# Editing a nanobody against a rice RNA helicase

The target was the helicase ATP-binding domain of DEAD-box ATP-dependent RNA helicase 27 from Oryza sativa subsp. japonica.

Target sequence: IPHLLNGKDVMGAAKTGSGKTLAFLIPAIEMLHHAHFMPRNGTGVVVVCPTRELAIQTHNVAKELMKYHSQTLGYIIGGNGRRGEADQLAKGVNLLVATPGRLLDHLQNTKGFIYRRLKCLIIDEADRLLEQNFEEDMKQIFKRLPLNRQTVLFSATQTEQVKEFAKLSFEKNEES

Starting nanobody, numbered sequentially along the chain: EVQLVESGGGLVQAGGSLRLSCVASGITLSNRVVAWYRQPPGNERDWVATIYKDRTWYADSVKGRFTVSRDNAKNTLYLQMNSLEPEDTATYYCWDFYEDIWGQGTLVTVSS

In silico complex, binder last:
């Protein structure tokens, strides 16, 4: 029986737009449903976007896909209600859409943010993340998230910098 | 060893119809996210339609005119294109998300 995300790390070059967003959200949402995620289980999928605008767009697509699902959806994007985001995370967000800086802040400082059951980390527009100097934030995020996860990375350009970043994001060895 | 092969493209007049096929080998298309994209001349690949199990999604520009479907027995993805317009002219590709594999494409030309 094929798995929704097949369990392997993936670096995709699919063009940006709604089709790419559907391509990663559909299997991620099905995985959460299949694993019977409930709010108390916390976050099972994180989608990291380089901008607030892309995160909102991604969240809106996810909202429509999850309209009749019991799993919870949220976003944390900087510049808006940090306290409200912390409250939402404490109630349990199964699919979380985030920008890097605010995600790292909550990983470091939000006690009720449960992510020990994380199944998949999706990194969208990695080339833009690197252009916007989020590399160090992302390295800290990788260190705090469970190592036993699937990582899916999308980038329109695959420079040497992007390839090195992808290798770092895919590492599974705790002592490497 | 994993291959996707598109066919069914050609020249058609505006208002006409075509049915594209994408035959897969080395993978089984059931229970996978598979999609159609198109690349108009001189432009980027644009998303057209996606299918997963019994659910389908369409770009706004093709909604109501195009229908994606799958025949599991033939391991084949289809795109039925109706009410074609010149702006639908493009090379059409099928794409498998899980292997990140594209076909070689089939050209559709819609003349006025």
């Amino acid at each position: 029986i094929p798995h929704l995300l097949n369990g392997k790390d993936v670096m995709g070059a699919a063009k940006t737009g709604s089709g790419k967003t559907l391509a990663f959200l559909i299997p991620a949402i099905e995985m959460l449903h299949h694993a019977h995620f409930m709010p108390r289980n916390g976050t099972g999928v994180v989608v990291v976007c380089p901008t607030r605008e892309l995160a909102i767009q991604t969240h809106n697509v996810a909202k429509e896909l999850m309209k009749y699902h019991s799993q919870t959806l949220g976003y944390i994007i900087g510049g808006n209600g940090r306290r409200g985001e912390a409250d939402q995370l404490a109630k349990g967000v199964n699919l979380l859409v985030a920008t890097p800086g605010r995600l790292l802040d909550h990983l470091q400082n939000t006690k009720g943010f449960i992510y020990r059951r994380l199944k998949c980390l999706i990194i969208d527009e990695a080339d833009r993340l690197l252009e916007q100097n989020f590399e160090e934030d992302m390295k800290q995020i990788f260190k705090r998230l469970p190592l036993n996860r699937q990582t899916v990375l999308f980038s329109a350009t695959q420079t040497e910098q992007v390839k090195e970043f992808a290798k770092l994001s895919f590492e599974k060895n705790e002592e490497s | 060893e994993v291959q996707l092969v598109e066919s069914g493209g050609g020249l058609v007049q505006a208002g006409g119809s075509l049915r594209l096929s994408c035959v897969a080998s080395g993978i089984t298309l059931s229970n996978r996210v598979v999609a159609w994209y198109r690349q108009p001349p001189g432009n980027e690949r644009d998303w057209v339609a996606t299918i997963y199990k019994d659910r389908t999604w369409y770009a706004d520009s093709v909604k109501g005119r195009f229908t994606v479907s799958r025949d599991n027995a033939k391991n084949t993805l289809y795109l039925q294109m109706n009410s074609l317009e010149p702006e639908d002219t493009a090379t059409y590709y099928c794409w498998d998300f899980y292997e990140d594999i594209w076909g070689q494409g089939t050209l559709v030309t819609v003349s006025s």

All structures and outcomes here are computed predictions, and none has been tested in an experiment.

## The CDR loops and the target's helices

Round 1 introduced Y52→H/D100→H, and binding was predicted to weaken. The binder's Y52, in CDR2, had rested against the target's L4, I26 and E30, while D100, in CDR3, only grazed target residues M11 to A13. The variant could not be placed reliably. Histidine's smaller, more polar ring may have covered that surface less well, but the edits were not separated. The starting design remained the baseline.

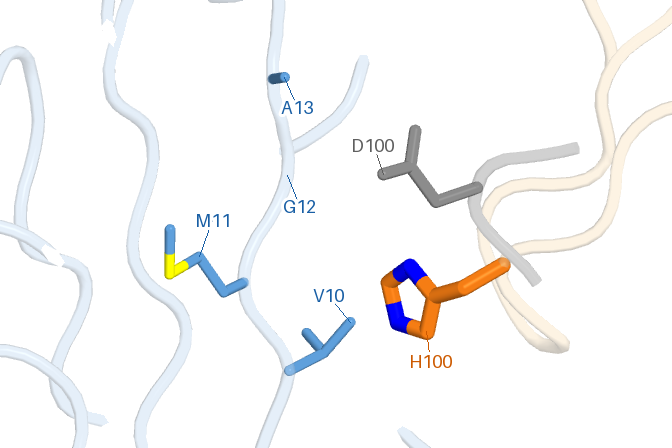
D100→H near the target's V10, M11, G12 and A13, with the old side chain gray, the new one orange and target residues blue. Throughout, dashed lines are the polar contacts of just the one model drawn; a bond that most other predictions lack is treated as absent in the text.

With V33→A/W57→F/Y98→V in round 2, predicted recognition of the target improved, and all three edits entered the baseline. In CDR1, A33 kept the target's I26 but let go of A23 and P27. In CDR2, F57 kept the target's L22 and L65, trading I26 for E64. In CDR3, V98 made no lasting contact, whereas tyrosine had touched the target's L4 and L5 and hydrogen-bonded to the L4 backbone.

The binder also shifted. Its W95 and F97 lost some contacts, but Y52 gained a hydrogen bond to the target's E30 and reached L65 and H69. Smaller side chains perhaps let it settle into a better position.

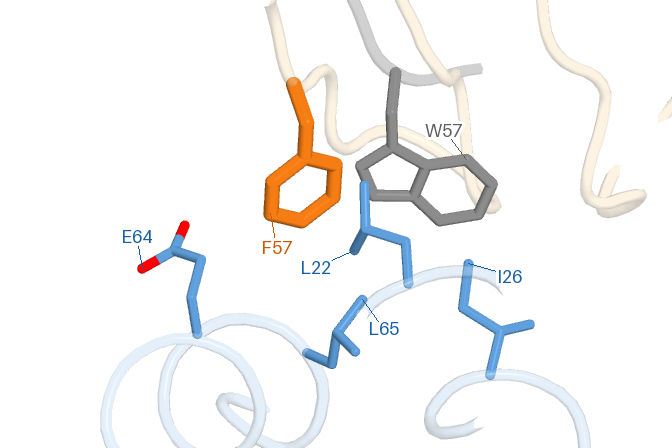
W57→F beside the target's L22, I26, E64 and L65.

In round 3, the binder was altered by R55→K/F57→Q, and its modelled grip loosened sharply. In CDR2, R55 had hydrogen-bonded to the backbone of the target's E64 and L65, and F57 had leaned on L22, E64 and L65. No dependable binding mode emerged. Polar glutamine is a plausible mismatch for a pair of leucines, though its effect was not isolated.

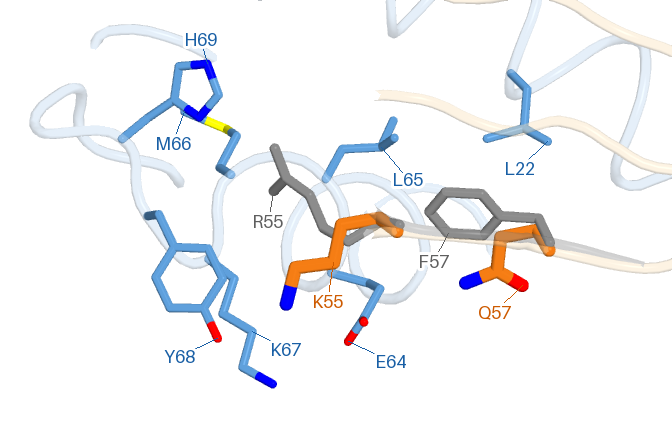
R55→K/F57→Q laid onto the earlier pose, with the target's L22 and E64 through H69.

The A33→V/V98→Y variant of round 4 was expected to bind far more weakly than the baseline. It reversed two round 2 edits, enlarging A33 beside the target's I26 and the otherwise unengaged V98, and its placement became uncertain. Since F57 was still present, that edit alone apparently could not account for the earlier gain.

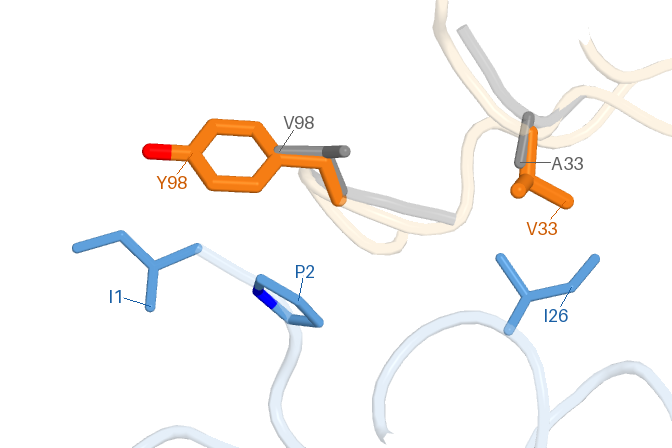
V98→Y/A33→V laid onto the earlier pose, with the target's I1, P2 and I26.

## The surface around the target's L22 and I26

When round 5 introduced Y52→L/F57→M/D100→E, predicted binding fell steeply. The binder's Y52 had contacted the target's I26, L65 and H69 and hydrogen-bonded to E30. F57 had covered the target's L22 and L65, and D100 had touched H3. The variant found no convincing position. Leucine and methionine are hydrophobic, but neither has a flat ring, and leucine cannot supply tyrosine's hydrogen bond.

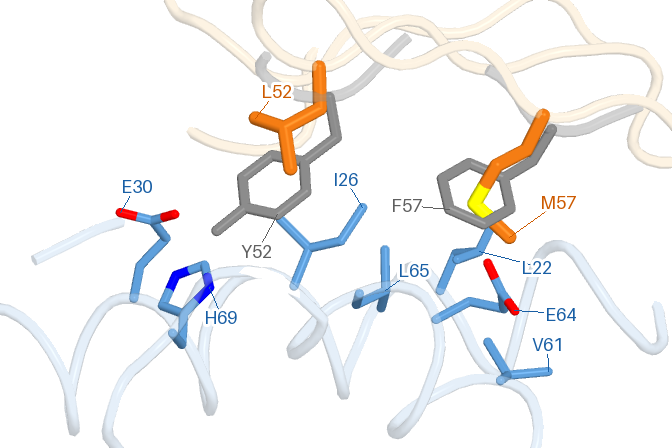
Y52→L/F57→M among the target's L22, I26, E30, V61, E64, L65 and H69.

With A33→I/T50→Y in round 6, computed recognition deteriorated badly. The binder's A33 had touched the target's I26, and T50, in CDR2, had just brushed L22 and I26. Both replacements added bulk against the same helix, and no reliable complex formed. Crowding is a reasonable guess, consistent with round 4.

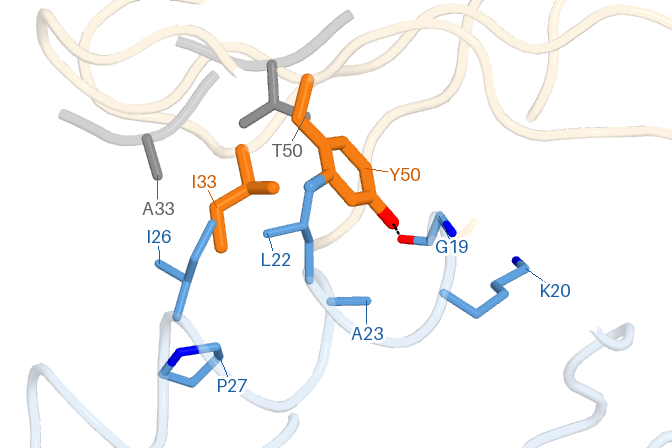
T50→Y/A33→I beside the target's G19, K20, L22, A23, I26 and P27.

Round 7 altered the binder by Y52→G/R55→H, greatly loosening its predicted grip. Glycine removed the binder's ring from the target's I26 and L65, along with the hydroxyl that bonded to E30. Histidine may have been too short to reach the target backbone as R55 had. With the variant's position unresolved, these remained inferences, and the round 2 baseline stood.

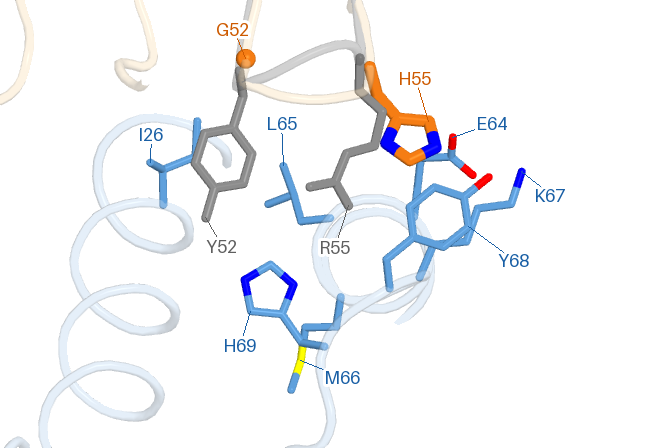
R55→H/Y52→G laid onto the earlier pose, with the target's I26 and E64 through H69.

## CDR3 and the target's H3, P27 and E30

The F97→V/D100→N variant of round 8 was expected to bind more strongly, and it became the baseline. The binder's F97 had touched the target's A23 and I26, while V97 touched I26 and P27, and W95 regained its contact with A23. N100 stayed against the target's H3 without aspartate's charge. Compact valine may have let CDR3 nestle against the helix, although neutralizing position 100 could also have contributed.

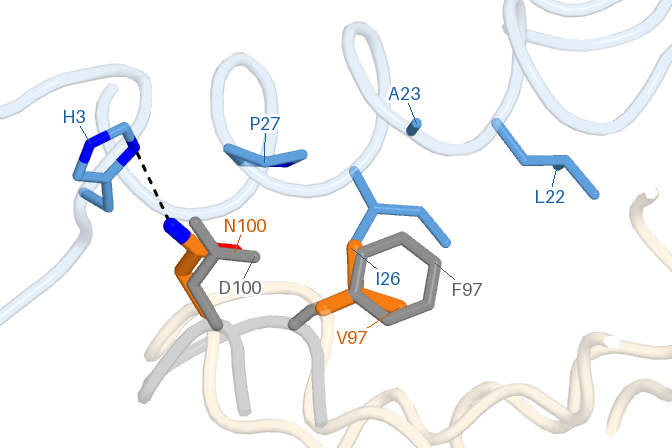
F97→V/D100→N beside the target's H3, L22, A23, I26 and P27.

When V34→M/V98→Y was introduced in round 9, binding was predicted to weaken greatly. Position 34, in CDR1, had no persistent target contact before or after. V98 by now touched the target's E30, and tyrosine extended this to P2 and I26, with a backbone hydrogen bond to H3.

Across the interface, however, the binder's K53 lost its hydrogen bond to the target's H69. R55 lost its bond to the target's L65 backbone and gained a salt bridge with E64, but also approached the like-charged K67. The extra CDR3 contacts may have come at CDR2's expense.

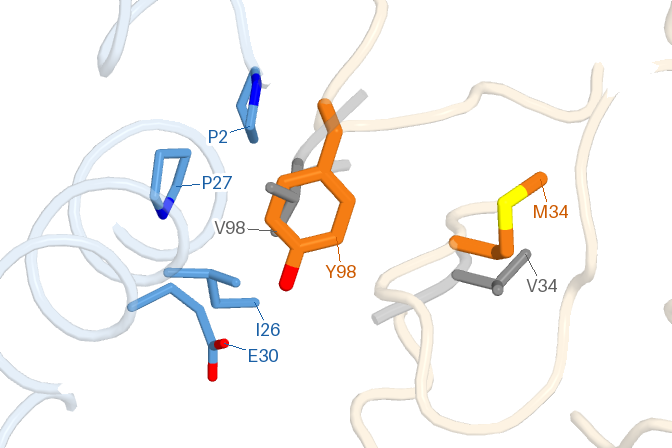
V98→Y/V34→M with the target's P2, I26, P27 and E30.

## CDR2 and the target's E30 and E64 to H69

With Y52→L/N100→Q in round 10, modelled recognition deteriorated severely. In the baseline, the binder's Y52 hydrogen-bonded to both E30 and H69 of the target, and N100 touched H3. The variant had no trustworthy placement. Glutamine only lengthened an amide side chain, so losing tyrosine seemed the likelier cause.

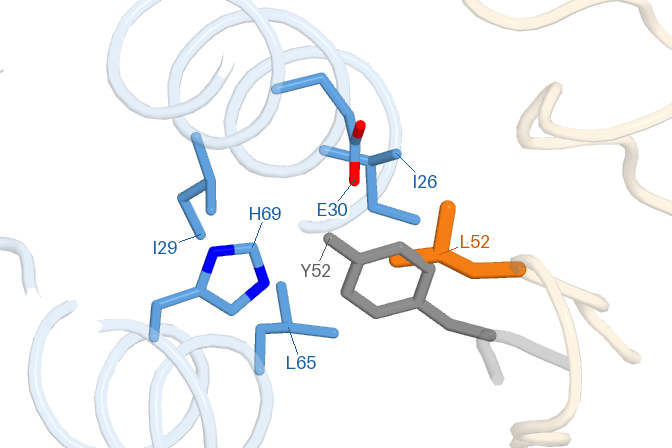
Y52→L among the target's I26, I29, E30, L65 and H69.

In round 11, the binder was altered by Y52→F/D54→T, and its computed grip became much looser. The binder's F52 still lay against the target's I26, E30 and L65, but lost the H69 contact and the hydrogen bonds to E30 and H69. T54, in CDR2, gave up aspartate's faint touch on the target's Y68. This suggested that the tyrosine's hydroxyl mattered as well as its ring, though the edit at 54 may have shared the blame.

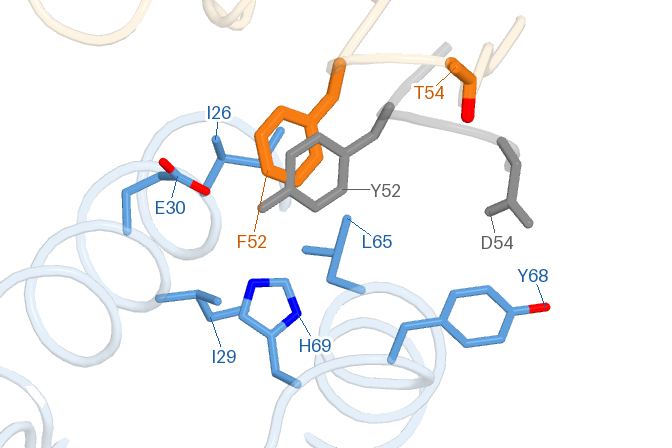
Y52→F/D54→T near the target's I26, I29, E30, L65, Y68 and H69.

The Y52→E/K53→Y/F57→L variant of round 12 was expected to bind far more weakly than the baseline, and its position could not be established. Glutamate brought a negative charge to where Y52 had bonded with the target's acidic E30, a likely source of repulsion. The binder also gave up K53, which had bonded to the target's H69, and the F57 ring over L22 and L65. No single edit could be blamed.

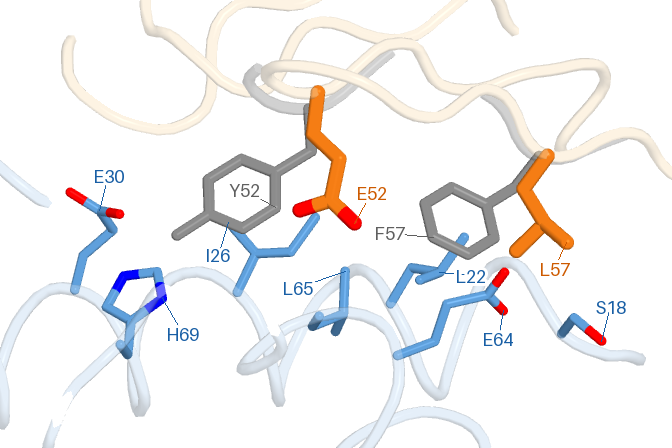
Y52→E/F57→L laid onto the earlier pose, with the target's S18, L22, I26, E30, E64, L65 and H69.

When round 13 introduced Y52→Q/D54→W/E99→F, predicted binding dropped sharply, again without a credible complex. Glutamine can hydrogen-bond, but lacks the ring that Y52 had set against the target's I26 and L65. The other edits put large aromatics where the binder's acidic D54 and E99 had only skimmed the target's Y68 and H3, respectively, and may have been hard to accommodate.

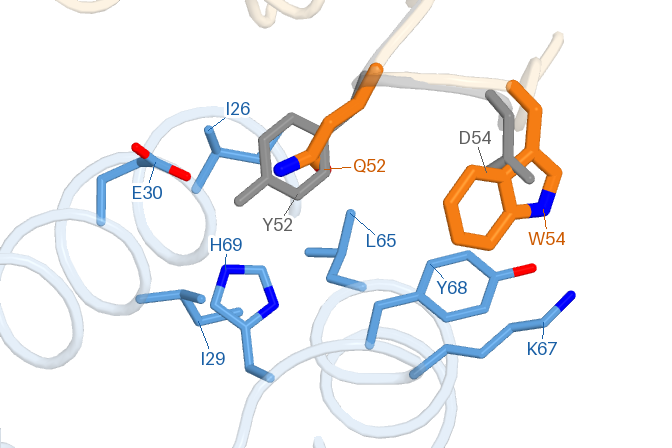
Y52→Q/D54→W laid onto the earlier pose, with the target's I26, I29, E30, L65, K67, Y68 and H69.

With D54→G/V98→S in round 14, recognition was predicted to deteriorate greatly. G54 lost the light contact with the target's Y68, and S98 only grazed the target's E30. The binder's K53 gained contact with the target's H69, but R55 exchanged its backbone hydrogen bonds to E64 and L65 for a salt bridge with E64, close to the positive K67. This rearrangement resembled round 9 and may have been costly. The round 8 baseline stood.

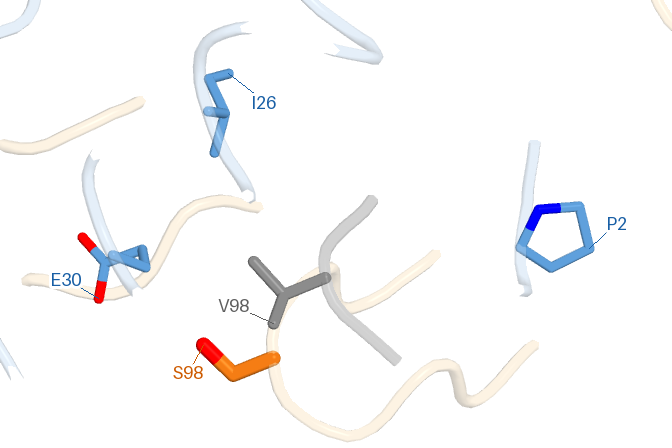
V98→S near the target's P2, I26 and E30.

In round 15, the binder was altered by K53→Y/R55→K. Its predicted grip tightened, and both edits were kept. Y53 replaced lysine's hydrogen bond to the target's H69 with packing against Y68 and H69. K55 replaced arginine's backbone bonds with a salt bridge to the target's E64 and contact with Y68. The binder's Y52 also reached Y68 while easing away from packing with H69, and F57 let go of E64.

Gathering around the target's aromatic Y68 may explain the gain. Both edits had appeared in weaker variants, in rounds 3 and 12, alongside changes to F57, so those rounds had been a poor guide to their value as a pair.

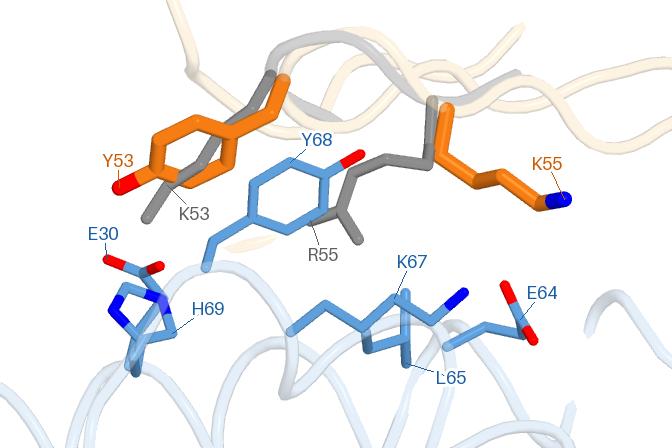
R55→K/K53→Y beside the target's E30, E64, L65, K67, Y68 and H69.

## The whole interface

The round 15 design was the best overall, with a confidently modelled interface and far stronger predicted binding than the start. It carried V33→A/K53→Y/R55→K/W57→F/F97→V/Y98→V/D100→N.

Final sequence: EVQLVESGGGLVQAGGSLRLSCVASGITLSNRAVAWYRQPPGNERDWVATIYYDKTFYADSVKGRFTVSRDNAKNTLYLQMNSLEPEDTATYYCWDVVENIWGQGTLVTVSS

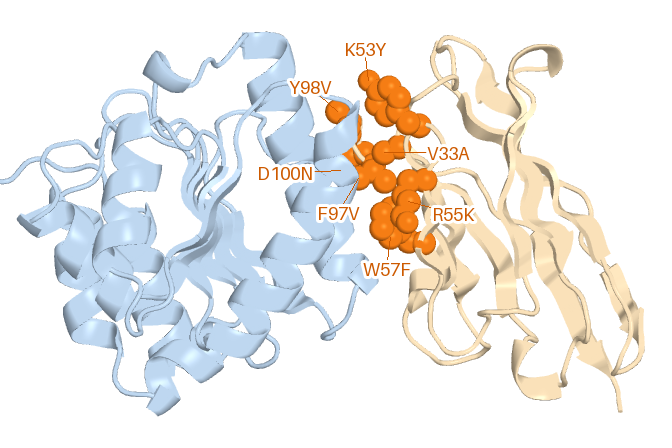
The final complex, with the target pale blue, the binder pale orange and side chains that differ from the start as orange spheres.

The predictions favored a CDR2 rich in aromatic rings. Binder position 52 suited tyrosine, with its ring against the target's I26 and L65 and hydrogen bonds to E30 and H69. Phenylalanine at 57 covered the target's L22 and L65. Y53, D54 and K55 surrounded the target's Y68, with D54 hydrogen-bonding to it and K55 pairing with E64.

Along the target's I26, P27 and E30, the predictions favored compact hydrophobic side chains: alanine at binder position 33 and valine at 97 and 98, with neutral N100 beside the target's H3. The binder's unedited W47 and W95 met the target's L22 and A23, respectively, and D46 formed a salt bridge with K15.

The predictions disfavored variants that replaced Y52, removed the ring at 57, changed D54, or added bulk at 33, 50 or 98. Since edits always came in groups, these preferences are best supported in the combinations tried.